Our starting design was an 80-residue minibinder that sat against its target mainly through its first and third helices. The target was a DUF3343 domain-containing protein from Falseniella ignava, or possibly one domain of it.

Target sequence: MRLNVYVSFEDLYEAIEYDKIAKERGLSGKLVSVPREISSGCGYAWRTRRHSVSQLHQMMEDIKFSAIHDLS

Starting binder sequence: SLPEMLKKAIDVMQNVIDQLEEEAGDEQEETVERSKKVLNQYRKYYNEYIKTGDPKLIKKMKELEEEKSKLIDEFRALAQ

Modelled complex:
């Protein structure tokens, strides 16, 4: 099963910090331009193909982000 | 550290510009070129900041970050 989950942010530095901490915690994802379906935030999103929305809430709840979008 | 964060910001902005260039249609080519110019100016301020430590350069770089974000919005608006 292939997921397509995006995390959006208020600014680029939130995105950079999120990506850094996600990597430190062993999560799979990367920073990309926000897809057309997501029109809020700073234009950058963190995309994962391996982690569900609930897994991100469990593992990254303490890290600042705007929203998590399931486009799977 | 701040220098490491700024270098990462450059890498992210470059990767996104590369993505947008691959996706761009004719109507978006100018927006992509403007994005490249903004990042080139950002790199110049970054290099000067590394040499001088002048905090006014950080403000200029933040203004360019905001301009780059607006160009992503413009690109997506033209993508229809």
């Amino acid at each position: 099963m292939r997921l397509n989950v995006y995390v959006s942010f208020e600014d680029l530095y939130e995105a950079i910090e999120y990506d850094k901490i996600a990597k430190e915690r062993g999560l799979s994802g990367k920073l990309v331009s926000v897809p057309r379906e997501i029109s809020s935030g700073c234009g950058y999103a963190w995309r994962t193909r391996r982690h569900s929305v609930s897994q991100l809430h469990q593992m990254m709840e303490d890290i600042k982000f705007s929203a998590i979008h399931d486009l799977s | 550290s701040l220098p490491e964060m700024l270098k990462k910001a450059i890498d992210v902005m470059q990767n996104v510009i590369d993505q947008l260039e691959e996706e761009a249609g004719d109507e978006q080519e100018e927006t992509v070129e403007r994005s490249k110019k903004v990042l080139n100016q950002y790199r110049k301020y970054y290099n000067e900041y590394i040499k001088t430590g002048d905090p006014k350069l950080i403000k200029k770089m933040k203004e360019l970050e905001e301009e780059k974000s607006k160009l992503i919005d413009e690109f997506r608006a033209l993508a229809q």

The binder's first helix lay across the target's helical Leu12, Tyr13 and Ile16 and its strand residues Leu31, Ser33 and Tyr44. The third helix ran from target Tyr13, past the loop bearing Cys42 and Gly43, to Val34. Binding was never measured, and every structure and outcome here came from a structure prediction model. Each variant carried one swap and was compared with the best design so far, which I'll call the template.

The first swap, p.Ile72His, made predicted binding much weaker. On the binder's third helix, Ile72 had rested against target Gly43 and Tyr44, and with histidine the model could not place the binder reliably. A polar ring was probably a poor substitute for that hydrocarbon contact.

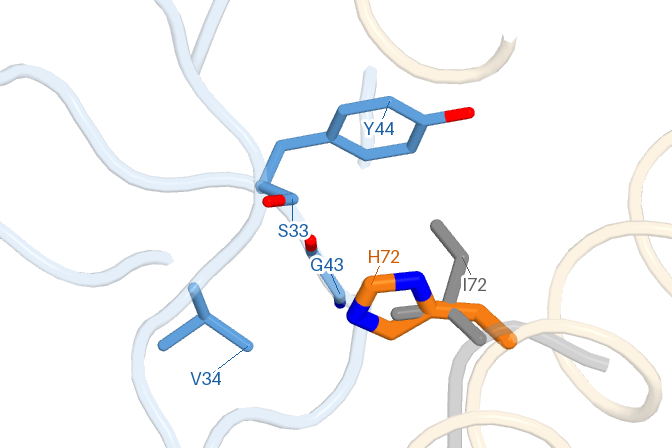
The p.Ile72His swap, with the old side chain in gray, the new one in orange, and target Ser33, Val34, Gly43 and Tyr44 in blue. Here and below, any dashes link polar atoms that lie close in one sampled model; only those that persist from model to model count as bonds in the text.

With p.Ile72Tyr, the modelled interaction also got much weaker, and no trustworthy arrangement emerged. Both rings having fared badly, I would infer that the surface at target Gly43 and Tyr44 preferred a compact aliphatic partner. The template kept its isoleucine.

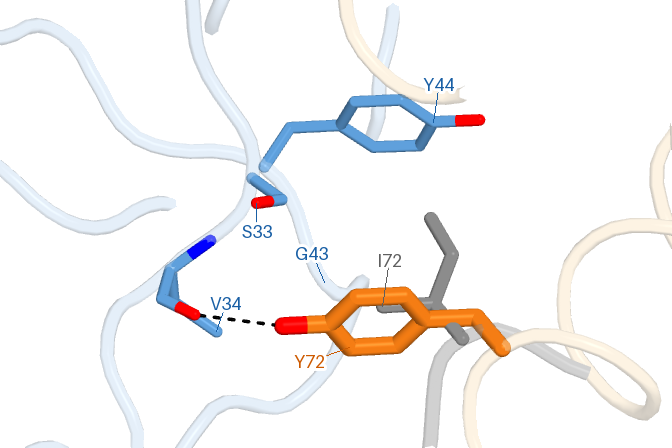
The p.Ile72Tyr swap beside target Ser33, Val34, Gly43 and Tyr44.

On the first helix, p.Met5Ser was predicted to diminish binding. Methionine had lain against target Tyr13 and Ile16, a greasy surface that a short, polar serine would struggle to cover. That remained an inference, since the variant's placement was uncertain.

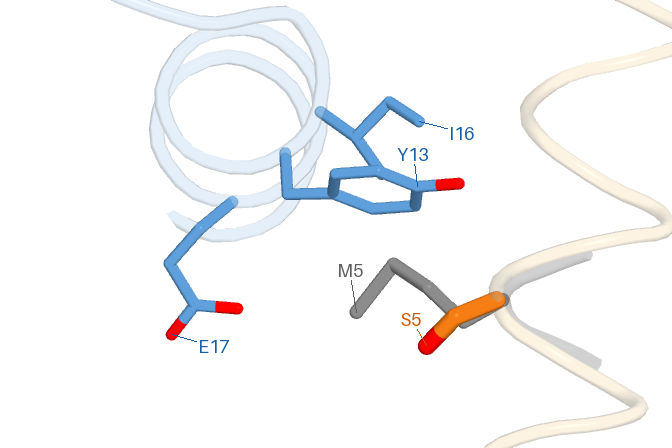
The p.Met5Ser swap near target Tyr13, Ile16 and Glu17.

Next came p.Arg76Met, and predicted binding was far weaker. From the third helix, arginine had hydrogen-bonded to target Ser33 and the backbone of Val34. Methionine's side chain has no comparable donor, which may explain why the model found no convincing fit.

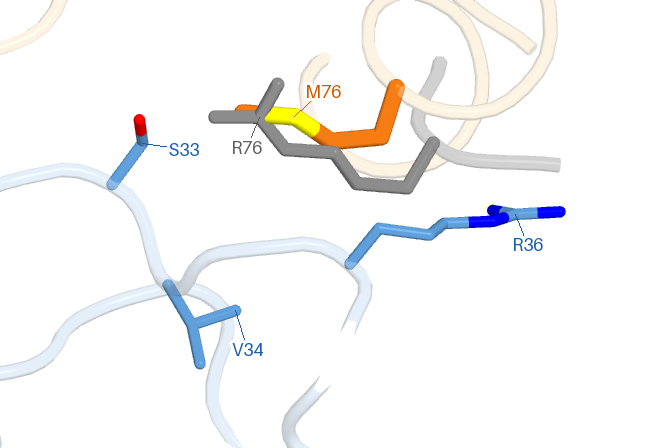
The p.Arg76Met swap with target Ser33, Val34 and Arg36.

The p.Ala9Ile swap weakened the modelled interaction. This first-helix alanine had only grazed target Leu12, Tyr13 and Ile16. A branched side chain may have crowded them, though the complex was too uncertain to show it. The starting design remained the template.

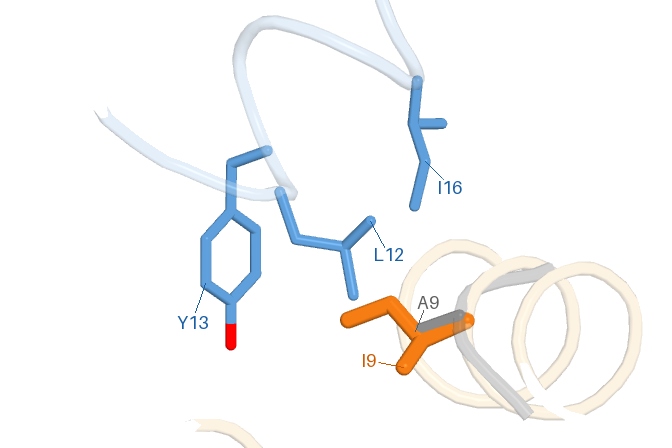
The p.Ala9Ile swap facing target Leu12, Tyr13 and Ile16.

On the third helix, p.Asp73Phe was predicted to boost binding greatly. Aspartate had made no lasting contact, whereas phenylalanine settled against target Val34, Cys42 and Gly43. Elsewhere, binder Val16 picked up target Val32, and binder Arg76 leaned on target Arg36. Glycine leaves its backbone exposed, so this loop plausibly offered a flat ring somewhere to lie, with valine as a hydrophobic neighbor. This variant became the template.

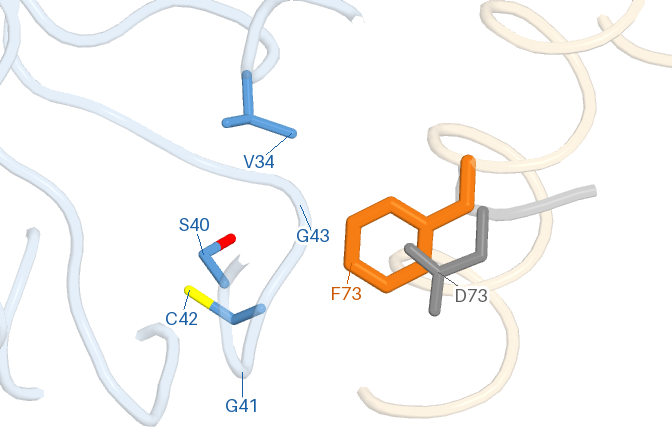
The p.Asp73Phe swap with target Val34, Ser40, Gly41, Cys42 and Gly43.

With p.Ala9Tyr, predicted binding was much weaker. Alanine's light touch on target Leu12, Tyr13 and Ile16 gave way to a complex the model could not settle. As with isoleucine, the likely trouble was too little room against the target's helix.

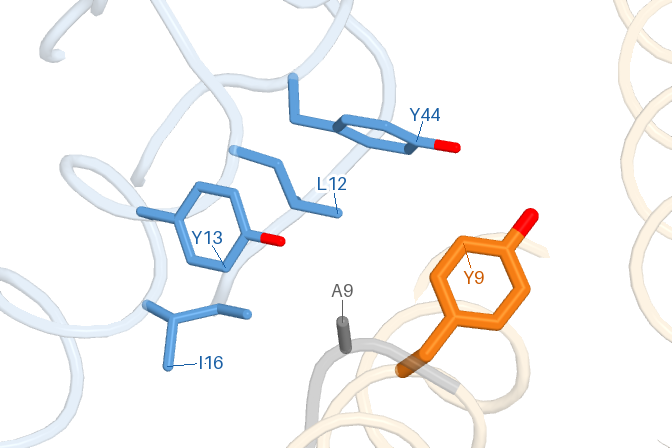
The p.Ala9Tyr swap near target Leu12, Tyr13, Ile16 and Tyr44.

The modelled interaction got stronger with p.Arg76Gln. Glutamine kept the hydrogen bond to the backbone of target Val34, while giving up arginine's bond to Ser33 and its contact with Arg36. Set beside the methionine result, this suggested that the backbone bond was the one that mattered. A neutral amide may also have avoided repulsion from the target's positively charged Arg36. Gln76 joined Phe73 in the template.

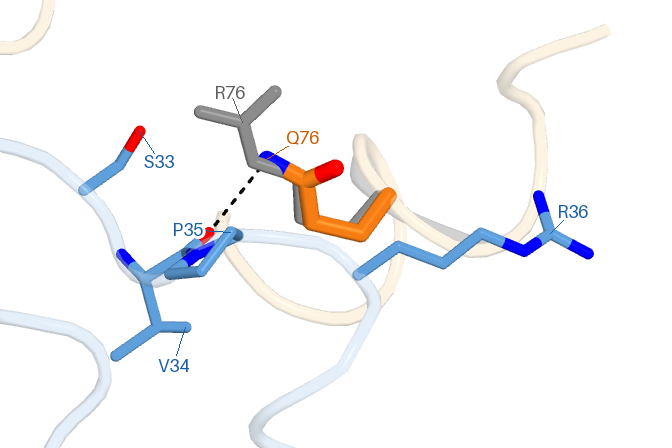
The p.Arg76Gln swap alongside target Ser33, Val34, Pro35 and Arg36.

Then p.Glu65Trp made predicted binding far weaker. This third-helix glutamate had both pressed against target Tyr13 and hydrogen-bonded to it, and the variant had no dependable placement. A carboxylate readily accepts a bond from a tyrosine hydroxyl, so tryptophan probably removed that pairing while adding awkward bulk.

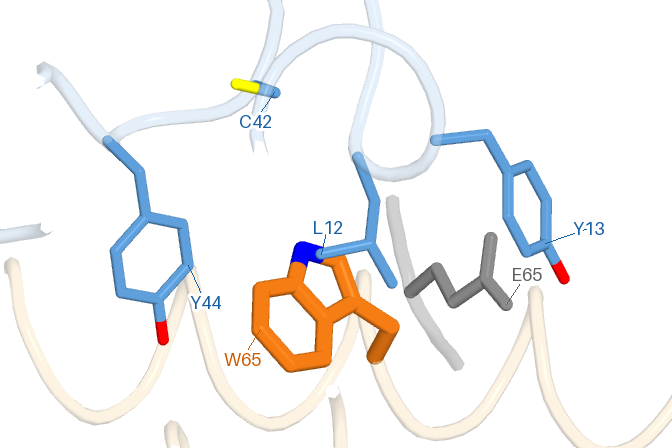
The p.Glu65Trp swap with target Leu12, Tyr13, Cys42 and Tyr44.

Back on the first helix, p.Val16Phe was predicted to diminish binding sharply. Valine had fitted against target Val32, Ser33 and Tyr44, and phenylalanine kept those neighbors and reached Leu31 too. The contacts alone therefore did not explain the loss. Perhaps the larger ring strained the way the helix sat on the strands.

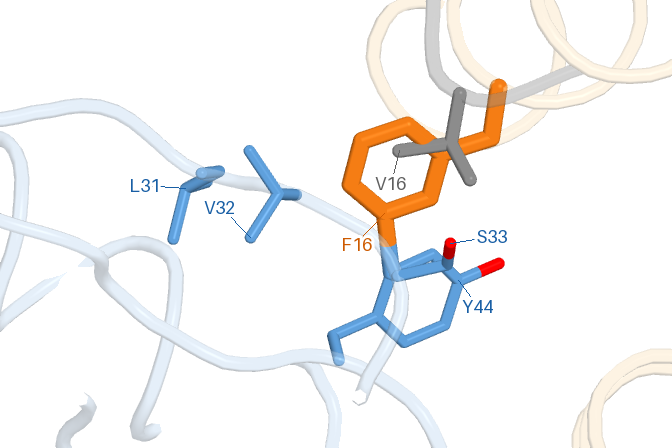
The p.Val16Phe swap beside target Leu31, Val32, Ser33 and Tyr44.

When p.Ala9Ile was tried on the updated template, predicted binding was again weaker. This time isoleucine could be seen nestling against target Leu12, Tyr13 and Ile16, which alanine had merely brushed. Fuller contact brought no benefit, consistent with a spot where a small residue let the helices approach closely.

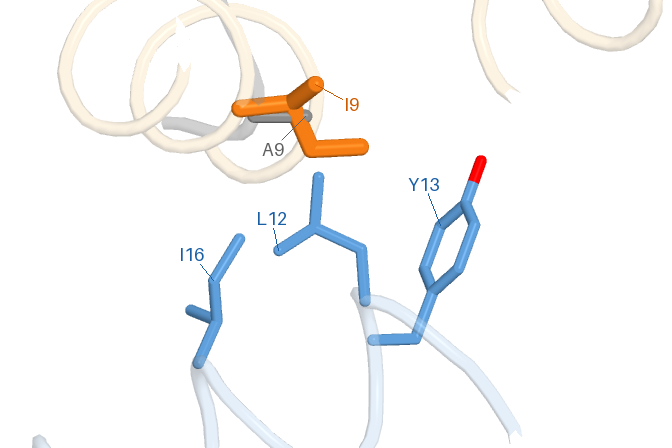
The p.Ala9Ile swap among target Leu12, Tyr13 and Ile16.

The p.Lys68Met swap strengthened the modelled interaction. At this third-helix position, lysine and methionine alike only skimmed target Tyr44, so the contacts offered no explanation. Removing a charge from the rim of a hydrophobic interface might have helped. Met68 was carried forward with Phe73 and Gln76.

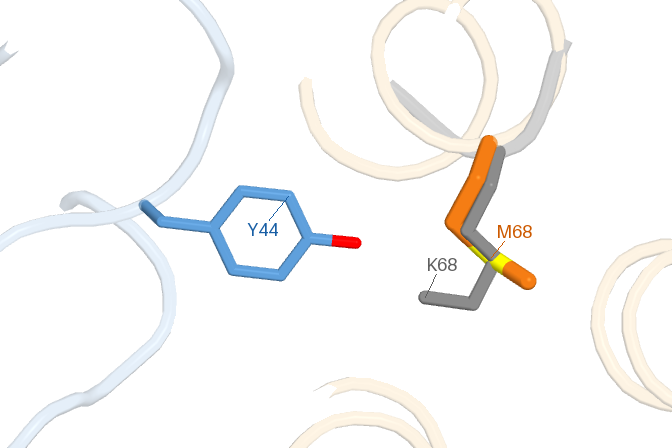
The p.Lys68Met swap near target Tyr44.

With p.Gln76Met, predicted binding was weaker. In the current template, glutamine bonded to the backbone of target Val34 and also rested on Pro35 and Arg36. Methionine retained only the Arg36 contact. Because these side chains are similar in size, the result pointed again to the hydrogen bond.

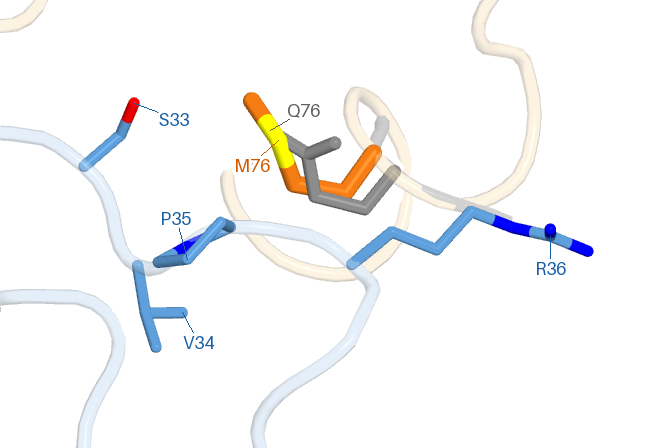
The p.Gln76Met swap with target Ser33, Val34, Pro35 and Arg36.

On the second helix, p.Tyr42Arg left predicted binding about the same. Arginine hydrogen-bonded to target Tyr13 as tyrosine had, so either seemed able to fill the role. New contacts from binder Ala9 to target Tyr13 and from binder Val12 to target Ile16 brought no clear advantage, and the template kept Tyr42.

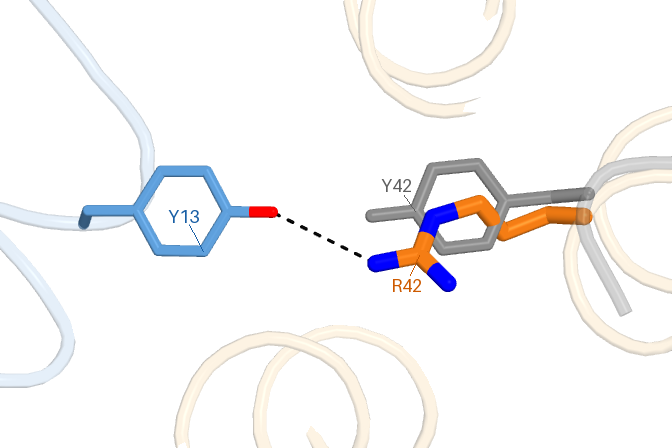
The p.Tyr42Arg swap beside target Tyr13.

The modelled interaction hardly changed with p.Gln19Phe. This first-helix glutamine had hydrogen-bonded to target Ser33 in the starting design, but by now it only brushed Val32 and Ser33. Phenylalanine likewise just grazed Ser33, suggesting that the position had become peripheral. Although binder Leu6 gained contact with target Tyr13, the swap was not kept.

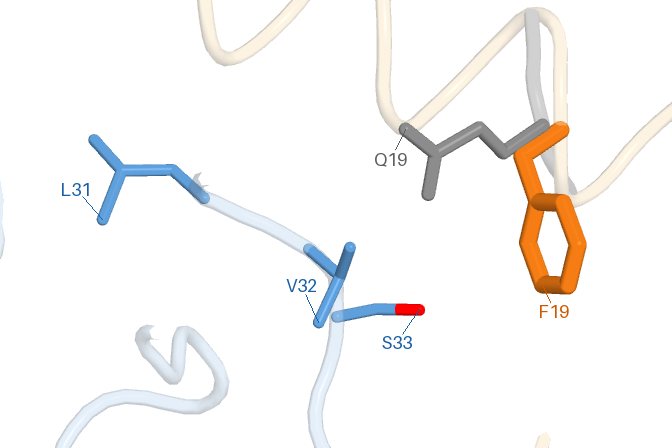
The p.Gln19Phe swap near target Leu31, Val32 and Ser33.

In a binder loop, p.Asp54Lys had no appreciable effect on predicted binding. Neither side chain held any contact with the target, which was probably why reversing the charge mattered so little. Binder Met13 lost touch with target Leu12 at no evident cost, and the template stayed as it was.

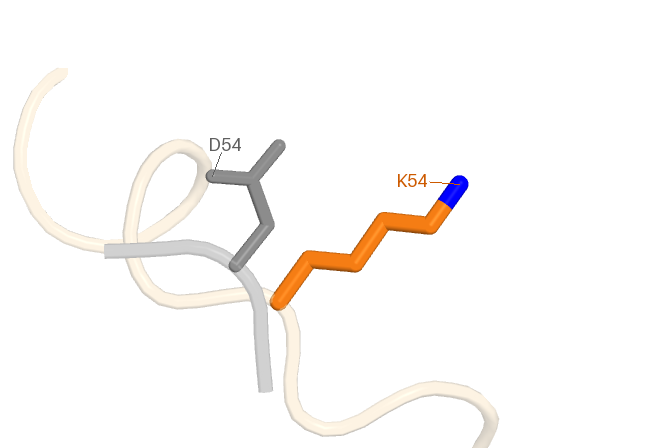
The p.Asp54Lys swap, with no target residue close enough to be drawn.

The p.Phe73Ser swap was predicted to diminish binding greatly. In the template, the ring covered target Val34 and the loop from Ser39 through Gly43, whereas serine made no stable contact. Binder Gln19 gained target Val32, but binder Tyr42 lost its bond to target Tyr13, hinting that the ring had helped seat the whole binder.

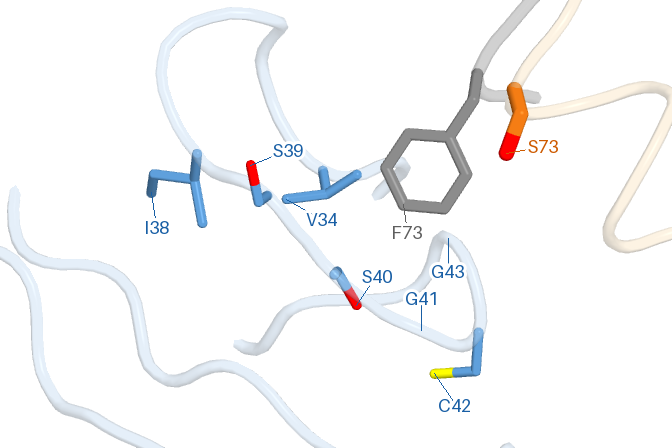
The p.Phe73Ser swap with target Val34 and Ile38 through Gly43.

Predicted binding was weaker with p.Gln76Phe. The ring lay against target Ser33, giving up glutamine's bond to the Val34 backbone and its contacts with Pro35 and Arg36. The bond from binder Tyr42 to target Tyr13 also disappeared. As with methionine, nonpolar contact apparently could not replace a hydrogen bond here.

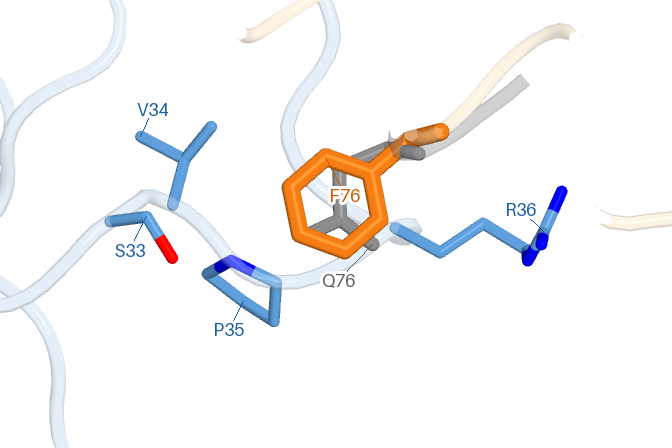
The p.Gln76Phe swap alongside target Ser33, Val34, Pro35 and Arg36.

With p.Phe73Thr, the modelled interaction got much weaker. Of the broad target patch that phenylalanine had covered, threonine only just reached Gly43, and binder Tyr42 again lost its bond to target Tyr13. Binder Gln19, Ser69 and Ile72 gained contacts with target Val32, Cys42 and Ser33, respectively, without making up the difference. Like serine and aspartate, threonine seemed too small and polar for this patch.

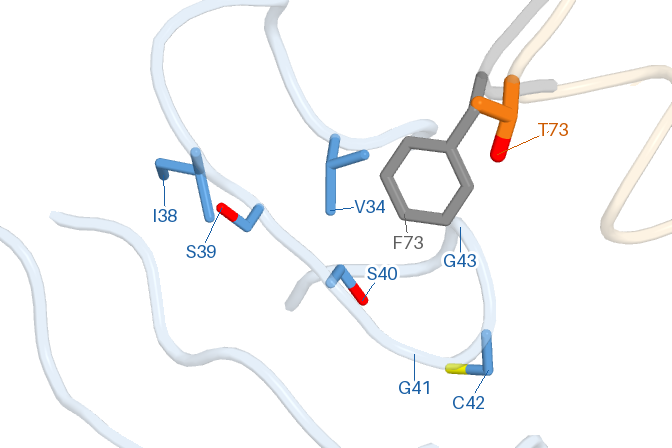
The p.Phe73Thr swap near target Val34 and Ile38 through Gly43.

The best design overall was therefore p.Lys68Met/p.Asp73Phe/p.Arg76Gln. Its interface was modelled with confidence, and its predicted binding was far stronger than that of the starting design.

Final binder sequence: SLPEMLKKAIDVMQNVIDQLEEEAGDEQEETVERSKKVLNQYRKYYNEYIKTGDPKLIKKMKELEEEMSKLIFEFQALAQ

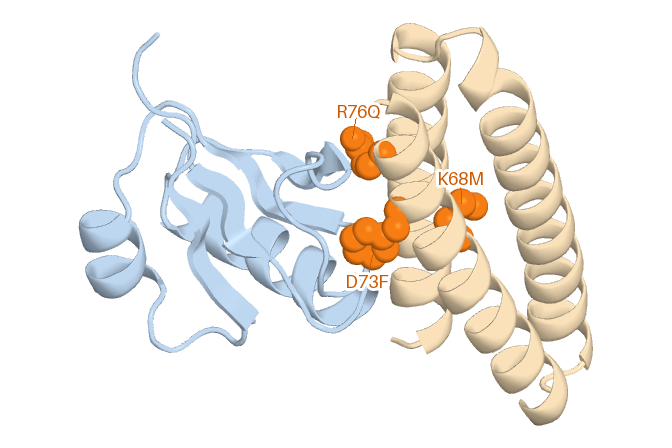
The whole final complex, with the target in pale blue, the binder in pale orange, and the side chains from p.Lys68Met/p.Asp73Phe/p.Arg76Gln as orange spheres.

So what did this target want? On the binder's third helix, the predictions favored an aromatic ring at 73 over target Val34 and the Ser39 to Gly43 loop, isoleucine at 72 against target Gly43 and Tyr44, and a neutral hydrogen-bonding side chain at 76 for the target's Val34 backbone. They also favored methionine over lysine at 68, for unclear reasons. Target Tyr13 was served by polar partners, with glutamate at binder position 65 and either tyrosine or arginine at 42.

On the binder's first helix, the predictions favored a close-fitting hydrophobic face of long Met5, small Ala9 and compact Val16, alongside the untested contacts of Lys8, Val12 and Met13. The swaps at 19 and 54 made little difference. What the predictions argued against was bulk at 9, 16 or 65, rings at 72, small polar residues at 5 or 73, and nonpolar side chains at 76.